# Shaping an antibody against a ribonuclease P protein

How does an antibody hold a surface where positive charges, hydrophobic side chains and exposed backbone lie side by side? Covering the hydrophobic parts also takes water from their polar neighbours, which then need new partners. The ribonuclease P protein component from Chloroflexota poses this problem to an antibody Fv.

Target sequence: MLEVKSLNKKSDFSRIRKHGKRNNSNFVTLTTLTYKINDFRLGFQISTKAGNAVFRNKIRRQIKHILFEIFDKYDKDPAKSGLWALVNVNPNIQKFSFSEYKSFLEKIDL

Starting antibody: VH: EVQLVESGGGLVQPGGSLKLSCAASGFTFSSYGMNWVRQAPGKGLEWVARIFSKSYNYDTYYADSVKDRFTISRDDSKNTAYLQMNNLKTEDTAVYYCARADYEEGTYFDYWGQGTLVTVSS VL: QTVVTQEPSLTVSPGGTVTLTCGSSTGAVTNRNLVNWVQQKPGQAPRGLIGSFDDRASGTPARFSGSLLGGKAALTLSGVQPEDEAEYYCLLIYKYYSVFGGGTKLTVL

Backbone model:
């Protein structure tokens, strides 16, 4: 099973914001970069206006599940070496379904 | 002090075999990957092979020019990496370096040995 | 196969600034290529300078900086010293293989 670490340091967020490739929608932004071989990291920044803590944790779990599947496929590609991903979730996510987040994330060319 | 010392180079005829060693000290060898890189006389650097650490299942990879002829290996109990070279060709003549890969720092060629000369000549 | 292209030679005065570039035959160089820079002084073994295109290895002087610029990796030396006279190799790193450039011979005059 692929090990995925957290983006949790100020320097990690600074690096991915400075150098990451952004893919935007009305409800999430996915920012990605490659930093090291076999280095998979995932971070979330979920607006407090996106819902209460229960809802925000549900969104985090749902998107994390989608991205772990994407990371597994990514890791099997011989031209790919590792991936950091930062998910910014804005309040509009309340207007969208799991299938809509999944469709957006799966279509991104990583 | 990180040190890498290559040995086992020499003169060999085409079609021959040679086994290089890279003895490591000054760091926890089992936590690092190892690369072999060669430099033909008067030429640039060419990557040859890599072996990952135990935590990456000792996975190995080779340049196309040496695939199926060369085998990289390691013995963590001896702090040593190896390069078995079979069916040697004159174009394999080079100084062979081992280089350490630090997966935690993301520097995959940070420390190098001084190299060992392999000459393939009739 | 991927070909990695560097300037064959460059000259800079002591105290000057020079930028070495590193291009790929397969397309733009990005963070995905995990660019490393390696220095080889005359008669010496190589040493690693920079990983992940801009991270200085331990012991790399601050005058060395790495970047991505115009679809290439770049190594910039600011305030060049005489001891920086060397050959500089970039390389693209993948899990499964690595490709060295041809090297840039930097002359400090």
């Amino acid at each position: 099973m692929l090990e995925v670490k957290s983006l949790n340091k100020k320097s990690d967020f600074s690096r991915i914001r400075k150098h990451g490739k952004r893919n935007n929608s009305n409800f999430v932004t996915l920012t990605t970069l490659t930093y090291k071989i076999n280095d998979f990291r995932l971070g979330f920044q979920i607006s407090t206006k996106a819902g209460n803590a229960v809802f925000r944790n549900k969104i985090r779990r749902q998107i994390k599940h989608i991205l772990f599947e994407i990371f597994d496929k990514y890791d099997k590609d011989p031209a790919k070496s590792g991936l950091w991903a930062l998910v910014n979730v804005n309040p509009n996510i309340q207007k969208f379904s799991f299938s809509e987040y999944k469709s957006f994330l799966e279509k991104i060319d990583l | 002090e990180v040190q890498l010392v290559e040995s086992g180079g020499g003169l060999v005829q085409p079609g021959g075999s040679l086994k290089l060693s890279c003895a490591a000290s000054g760091f926890t060898f089992s936590s690092y990957g190892m690369n072999w890189v060669r430099q033909a006389p008067g030429k640039g650097l060419e990557w040859v092979a890599r072996i990952f650490s135990k935590s990456y299942n000792y996975d190995t990879y080779y340049a196309d020019s040496v695939k199926d002829r060369f085998t990289i290996s390691r013995d963590d109990s001896k702090n040593t990496a190896y390069l078995q070279m079979n069916n040697l060709k004159t174009e394999d003549t080079a100084v062979y370096y081992c280089a350490r890969a630090d997966y935690e720092e993301g520097t995959y060629f940070d420390y190098w040995g001084q190299g060992t000369l392999v000459t393939v000549s009739s | 196969q991927t070909v990695v292209t560097q300037e064959p030679s460059l000259t800079v005065s002591p105290g000057g600034t020079v930028t070495l570039t590193c291009g790929s035959s397969t397309g733009a160089v990005t963070n995905r290529n995990l660019v490393n820079w390696v220095q080889q002084k005359p008669g010496q073994a190589p040493r690693g300078l920079i990983g992940s295109f801009d991270d200085r290895a331990s012991g790399t002087p601050a005058r060395f900086s790495g970047s991505l610029l115009g679809g290439k990796a770049a190594l910039t030396l600011s305030g060049v010293q005489p001891e920086d006279e060397a050959e500089y190799y970039c390389l693209l790193i993948y899990k499964y293989y690595s490709v060295f450039g041809g090297g840039t011979k930097l002359t400090v005059l």

Antibody residues are marked HC (heavy chain) or LC (light chain), and unmarked residues belong to the target. Numbering runs sequentially along each chain and follows no antibody scheme. All structures and outcomes are computed rather than measured, with each effect drawn from a comparison of predicted interfaces.

In the starting design, the first running best, the LC loops reach from Arg15 and His19 on a target helix to the segment from Leu33 to Asn38. The HC loops meet the end of that segment.

## Alanine in place of LC Val35

Were the antibody to take on alanine in place of LC Val35, the predicted result would be a large loss of binding. This CDR-L1 valine has no steady contact with the target, yet the variant cannot be docked with confidence. Contacts do not explain the loss; perhaps the valine supports its loop from within. It is retained.

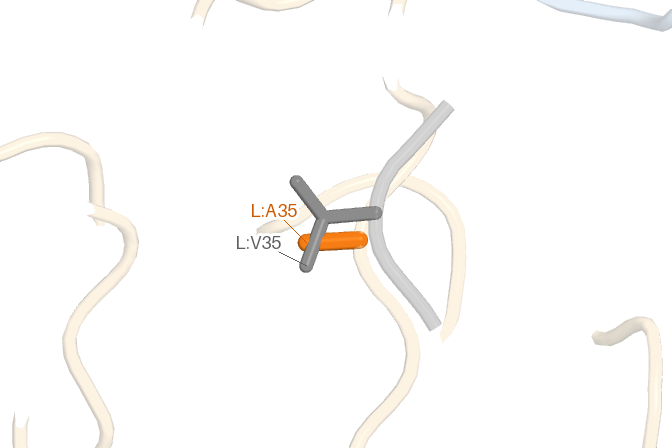
Alanine (orange) in place of LC Val35 (gray), with no target residue (blue in other close-ups) near enough to be drawn. Here and below, any dashes link polar atoms that lie close in one sampled model; the text follows the consensus of the predictions, so the two can differ.

## Arginine in place of LC Tyr96

Our model estimates that arginine in place of LC Tyr96 boosts binding. The tyrosine, in CDR-L3, rests against Pro78. Arginine keeps that contact and adds a hydrogen bond to the backbone of Asp75, a natural role for a long, flexible donor.

That bond may explain the gain, although contacts also shift elsewhere: HC Thr107 takes over from HC Tyr108 in bonding to the Ile37 backbone. This variant becomes the running best.

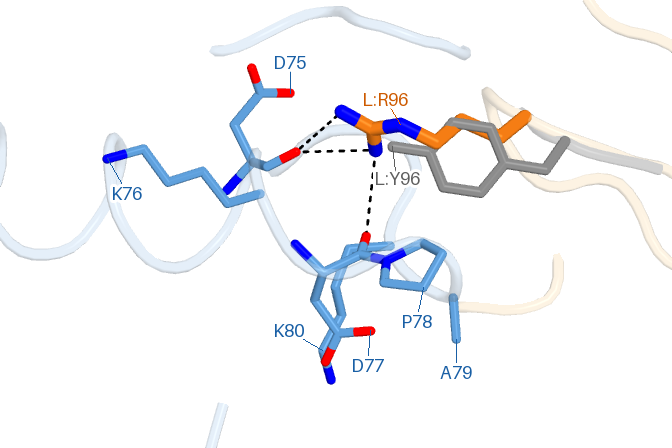
Arginine in place of LC Tyr96, beside target residues Asp75 through Lys80.

## Aspartate in place of HC Ser31, tyrosine in place of LC Arg96

Versus the running best, the variant with aspartate in place of HC Ser31 and tyrosine in place of LC Arg96 is predicted to be much the weaker binder. It yields no reliable complex.

Because the tyrosine restores the starting residue, only the CDR-H1 aspartate separates this variant from the starting design. Suspicion therefore falls on the new charge, though the serine has no steady target contact to explain why. Neither mutation is kept.

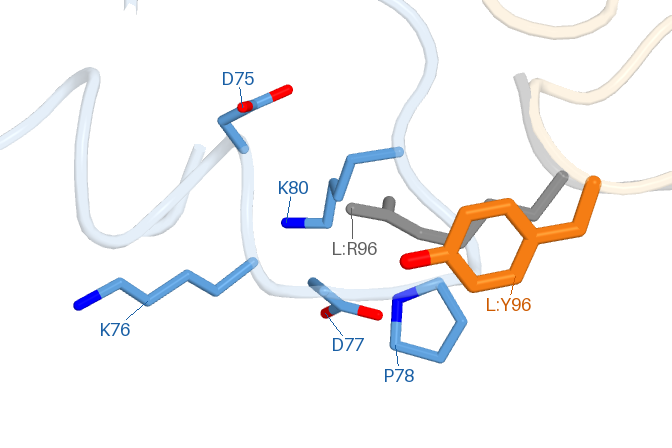
Tyrosine in place of LC Arg96, near target Asp75, Pro78 and Lys80.

## Tyrosine in place of HC Phe52, glycine in place of LC Val29

When tyrosine is introduced in place of HC Phe52 and glycine in place of LC Val29, the modelled complex is weaker. The CDR-H2 phenylalanine lies against Ile37 and Asn38, whereas tyrosine holds neither, possibly because its hydroxyl is awkward to bury.

Neither residue at LC position 29 engages the target, but glycine could loosen CDR-L1, where LC Asn31 loses a bond to the Thr34 backbone. Either mutation could be responsible, and both are dropped.

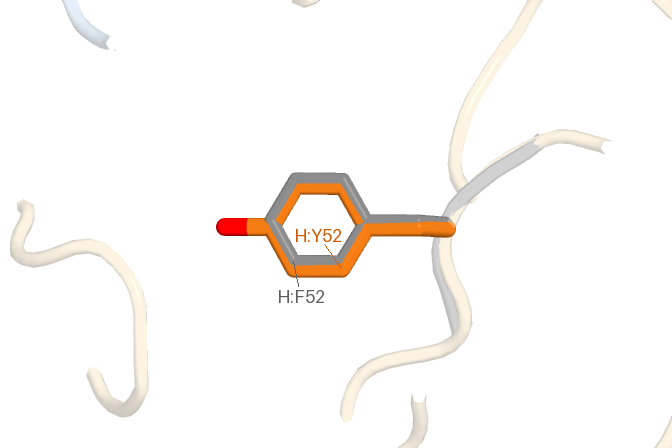
Tyrosine in place of HC Phe52, with the old binder laid onto the new pose and no target residue close enough to draw.

## Isoleucine in place of LC Leu34, glutamate in place of LC Asp55

For isoleucine in place of LC Leu34 and glutamate in place of LC Asp55, the model expects binding to rise. Both inherit their predecessors' contacts. The CDR-L1 isoleucine lies along Thr34 to Ile37, while the CDR-L2 glutamate forms a salt bridge with Arg15 and both touches and hydrogen-bonds to Tyr35.

Elsewhere, HC Tyr108 regains Ile37 and LC Asn31 adds a bond to the Thr32 backbone. The same chemistry in a different shape seems to improve the fit, and the pair is carried forward.

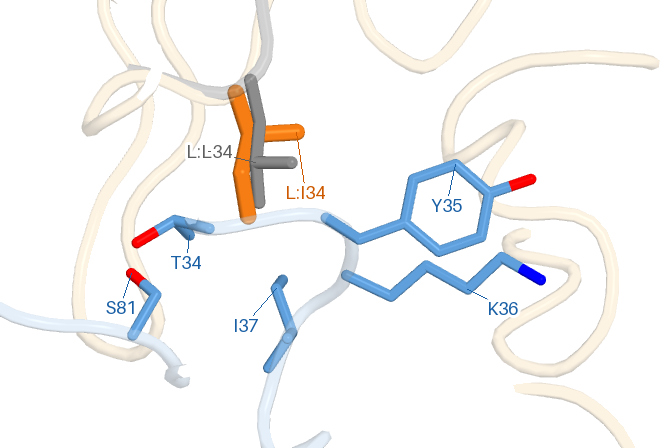
Isoleucine in place of LC Leu34, with target Thr34 through Ile37 and Ser81.

## Lysine in place of HC Glu104, phenylalanine in place of HC Tyr108, methionine in place of LC Phe53

Were the antibody to take on these three mutations, the expected result would be a steep loss of binding. In CDR-H3, HC Glu104 bonds through its backbone to Lys36, which the new lysine only grazes, perhaps because like charges repel. HC Phe108, lacking a hydroxyl, loses both the tyrosine's hydrogen bond and its packing at Ile37.

In CDR-L2, methionine keeps the His19 contact and adds Leu33, but neighbouring LC Ser52 and LC Asp54 let go of Arg15. The blame cannot be divided, and the running best stands.

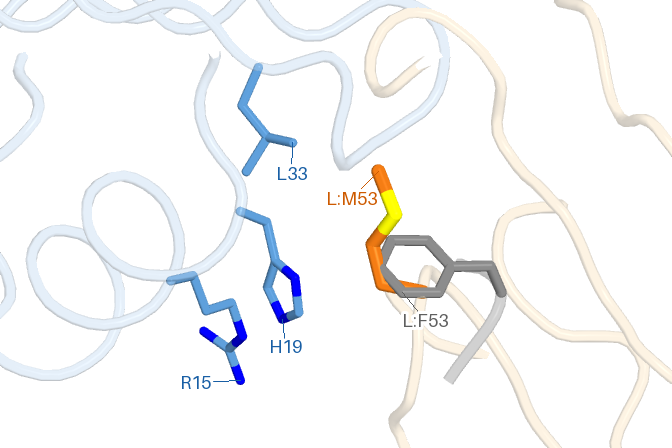
Methionine in place of LC Phe53, near target Arg15, His19 and Leu33.

## Aspartate in place of both HC Glu105 and LC Asn31

Our model estimates that aspartate in place of both HC Glu105 and LC Asn31 greatly diminishes binding. At HC position 105, in CDR-H3, either acid merely brushes the target. LC Asn31, in CDR-L1, bonds to the backbones of His19 and Thr32 and leans on Leu33. Aspartate loses these interactions, although it touches His19 and preserves the backbone-to-backbone bond with Thr34.

An amide can donate hydrogen bonds to backbone carbonyls and a carboxylate cannot, which is a plausible cause, though not an isolated one. Neither mutation is kept.

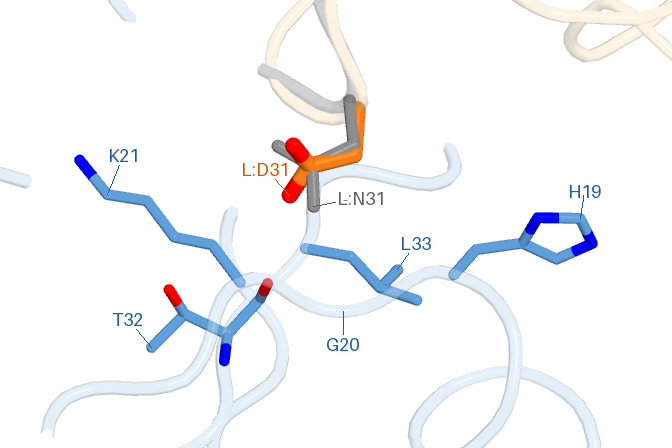
Aspartate in place of LC Asn31, among target His19, Gly20, Lys21, Thr32 and Leu33.

## Serine in place of HC Tyr56, aspartate in place of HC Gly106, histidine in place of LC Ile34

Versus the running best, this triple variant is expected to be a far weaker binder. It has no trustworthy pose, so only the old contacts offer clues. HC Tyr56, in CDR-H2, rests on Asn38; HC Gly106, in CDR-H3, skims Lys36; and LC Ile34 lines Thr34 to Ile37. Removing a ring, crowding a glycine site or burying a polar histidine could each do harm. All three are discarded.

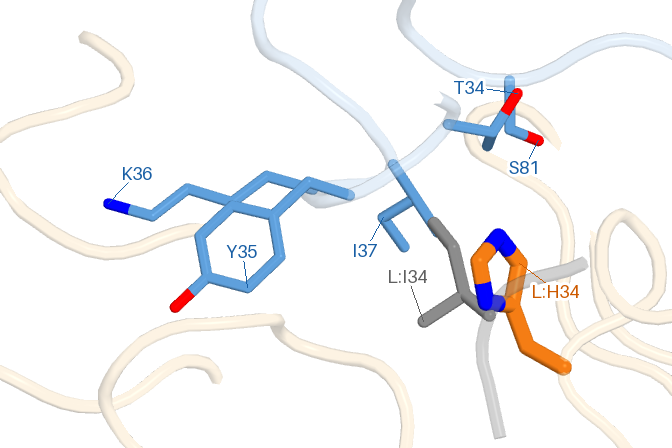
Histidine in place of LC Ile34, with target Thr34 through Ile37 and Ser81.

## Glutamate in place of LC Asp54, leucine in place of LC Arg96

When glutamate is introduced in place of LC Asp54 and leucine in place of LC Arg96, the computed complex is much weaker. The CDR-L2 aspartate pairs with Arg15 and hydrogen-bonds to His19, whereas glutamate pairs with Lys18 and simply rests against His19. Leucine gives up the arginine's contact with Pro78. With two regions disturbed, this variant alone cannot locate the cause, and it is set aside.

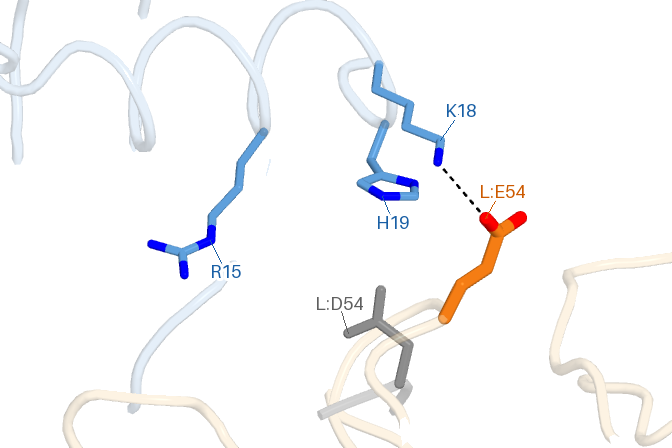
Glutamate in place of LC Asp54, near target Arg15, Lys18 and His19.

## Glutamate in place of LC Asp54 alone

For glutamate in place of LC Asp54 by itself, the model expects binding to fall sharply. Again the salt bridge moves from Arg15 to Lys18, the His19 bond disappears, and the LC Ser52 backbone releases Arg15. A new salt bridge between HC Glu104 and Lys36 does not compensate.

One extra methylene is thus enough for a large predicted loss, probably because it carries the charge past its original partner. The aspartate stays, even though glutamate is accepted next door at LC position 55.

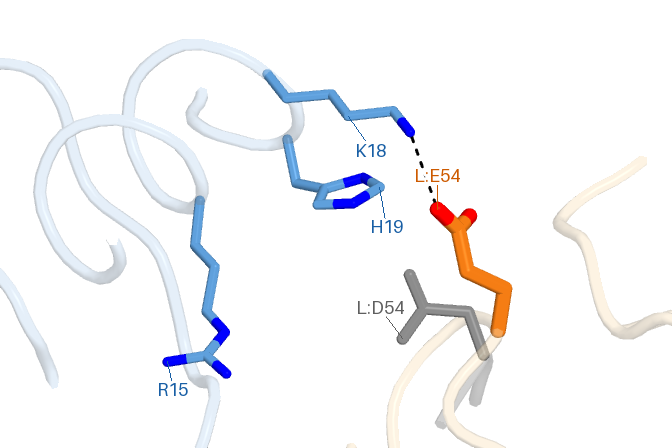
Glutamate in place of LC Asp54 as a single mutation, with target Arg15, Lys18 and His19.

## Aspartate in place of LC Asn31, isoleucine in place of LC Arg32, lysine in place of LC Arg96

Were the antibody to take on this set of mutations, the predicted result would be a severe loss of binding. No dependable complex emerges. In the running best, LC Asn31 bonds to target backbone, its CDR-L1 neighbour LC Arg32 bonds to Thr32 and touches Leu83, and LC Arg96 meets Pro78.

Neither the aspartate nor the isoleucine side chain can donate a hydrogen bond, so CDR-L1 may lose its footing, though the lysine could contribute too. None is carried forward.

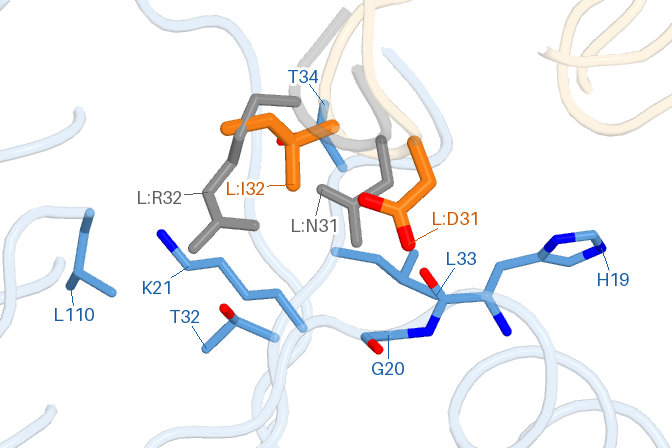
Aspartate in place of LC Asn31 and isoleucine in place of LC Arg32, laid onto the earlier design's pose near target His19, Lys21, Thr32 and Thr34.

## Tyrosine in place of HC Glu105, LC Arg32 and LC Arg96

Our model estimates that tyrosine at all three positions boosts binding. LC Tyr32 keeps the arginine's contacts with Thr32 and Leu83 and adds packing against Lys21, Thr32 and Leu33. A broad ring with a polar tip appears to suit these strand residues, and it removes a positive charge near Lys21.

HC Tyr105 only grazes Tyr35 and Lys36, though the nearby HC Tyr103 backbone gains a bond to Lys36. LC Tyr96 retains Pro78. The clearest change in contacts is at LC position 32, but the credit belongs to the set, which becomes the running best.

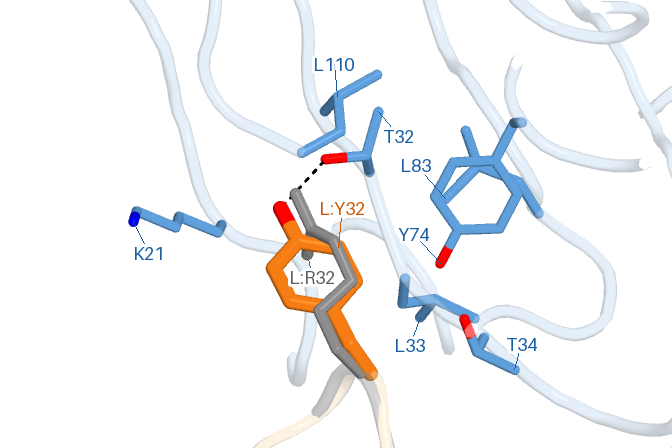
Tyrosine in place of LC Arg32, with target residues including Lys21, Thr32, Leu33 and Leu83.

## Aspartate in place of LC Tyr32, valine in place of LC Ile34, glutamine in place of LC Glu55

Versus the running best, this variant is predicted to bind far more weakly. Its position on the target is too uncertain for contacts to be read. Aspartate removes the ring covering the strands, valine offers less bulk against Thr34, Lys36 and Ile37, and glutamine cannot form a salt bridge with Arg15. Any of these may matter, and none is kept.

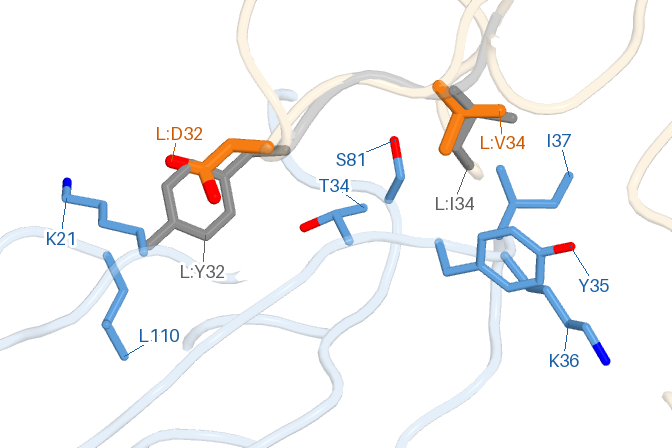
Aspartate in place of LC Tyr32 and valine in place of LC Ile34, near target Lys21 and Thr34 through Ile37.

## Proline in place of LC Asn31, glutamine in place of LC Tyr32

When proline is introduced in place of LC Asn31 and glutamine in place of LC Tyr32, the modelled complex is much weaker. Proline touches His19 and Leu33 and keeps the backbone bond with Thr34 but, like aspartate, loses the bonds to the His19 and Thr32 backbones. Glutamine preserves most of the tyrosine's contacts, apart from Lys21.

The missing asparagine amide is again a reasonable suspect, although it is never changed alone. The running best is unchanged.

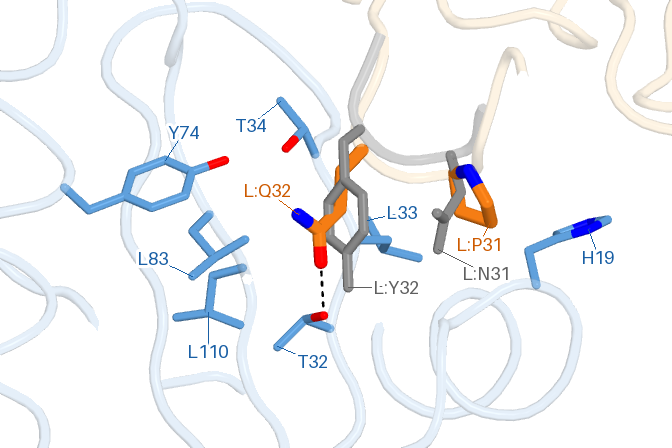
Proline in place of LC Asn31 and glutamine in place of LC Tyr32, near target His19, Thr32, Leu33 and Leu83.

## The resulting design and what the target asks of it

The best design overall carries tyrosine in place of HC Glu105 and LC Arg32, isoleucine in place of LC Leu34, and glutamate in place of LC Asp55. LC position 96 has returned to tyrosine. The interface is modelled with confidence, and predicted binding is far better than at the start.

Final antibody: VH: EVQLVESGGGLVQPGGSLKLSCAASGFTFSSYGMNWVRQAPGKGLEWVARIFSKSYNYDTYYADSVKDRFTISRDDSKNTAYLQMNNLKTEDTAVYYCARADYEYGTYFDYWGQGTLVTVSS VL: QTVVTQEPSLTVSPGGTVTLTCGSSTGAVTNYNIVNWVQQKPGQAPRGLIGSFDERASGTPARFSGSLLGGKAALTLSGVQPEDEAEYYCLLIYKYYSVFGGGTKLTVL

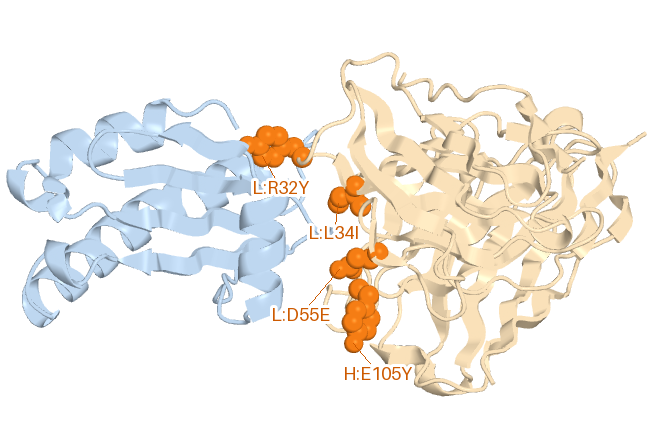
The whole final complex, with the target pale blue, the antibody pale orange and the side chains that differ from the start as orange spheres.

At the target helix, the predictions favor acids of the proper reach facing Arg15: a short aspartate at LC position 54, with glutamate accepted at LC position 55. Across the strands, they favor an amide donor, LC Asn31, for exposed backbone, beside an aromatic ring, LC Tyr32. Along Thr34 to Asn38, they favor hydrophobic and aromatic cover from LC Ile34, HC Phe52, HC Tyr56 and HC Tyr108, the last also bonding to the Ile37 backbone. Pro78 accepts either tyrosine or arginine at LC position 96, depending on context.

Most of these preferences are inferred from combined mutations, as is the caution against replacing LC Asn31. The firmest warnings come from single mutations: the predictions disfavor lengthening LC Asp54 to glutamate, and trimming LC Val35 to alanine even though it has no steady contact with the target.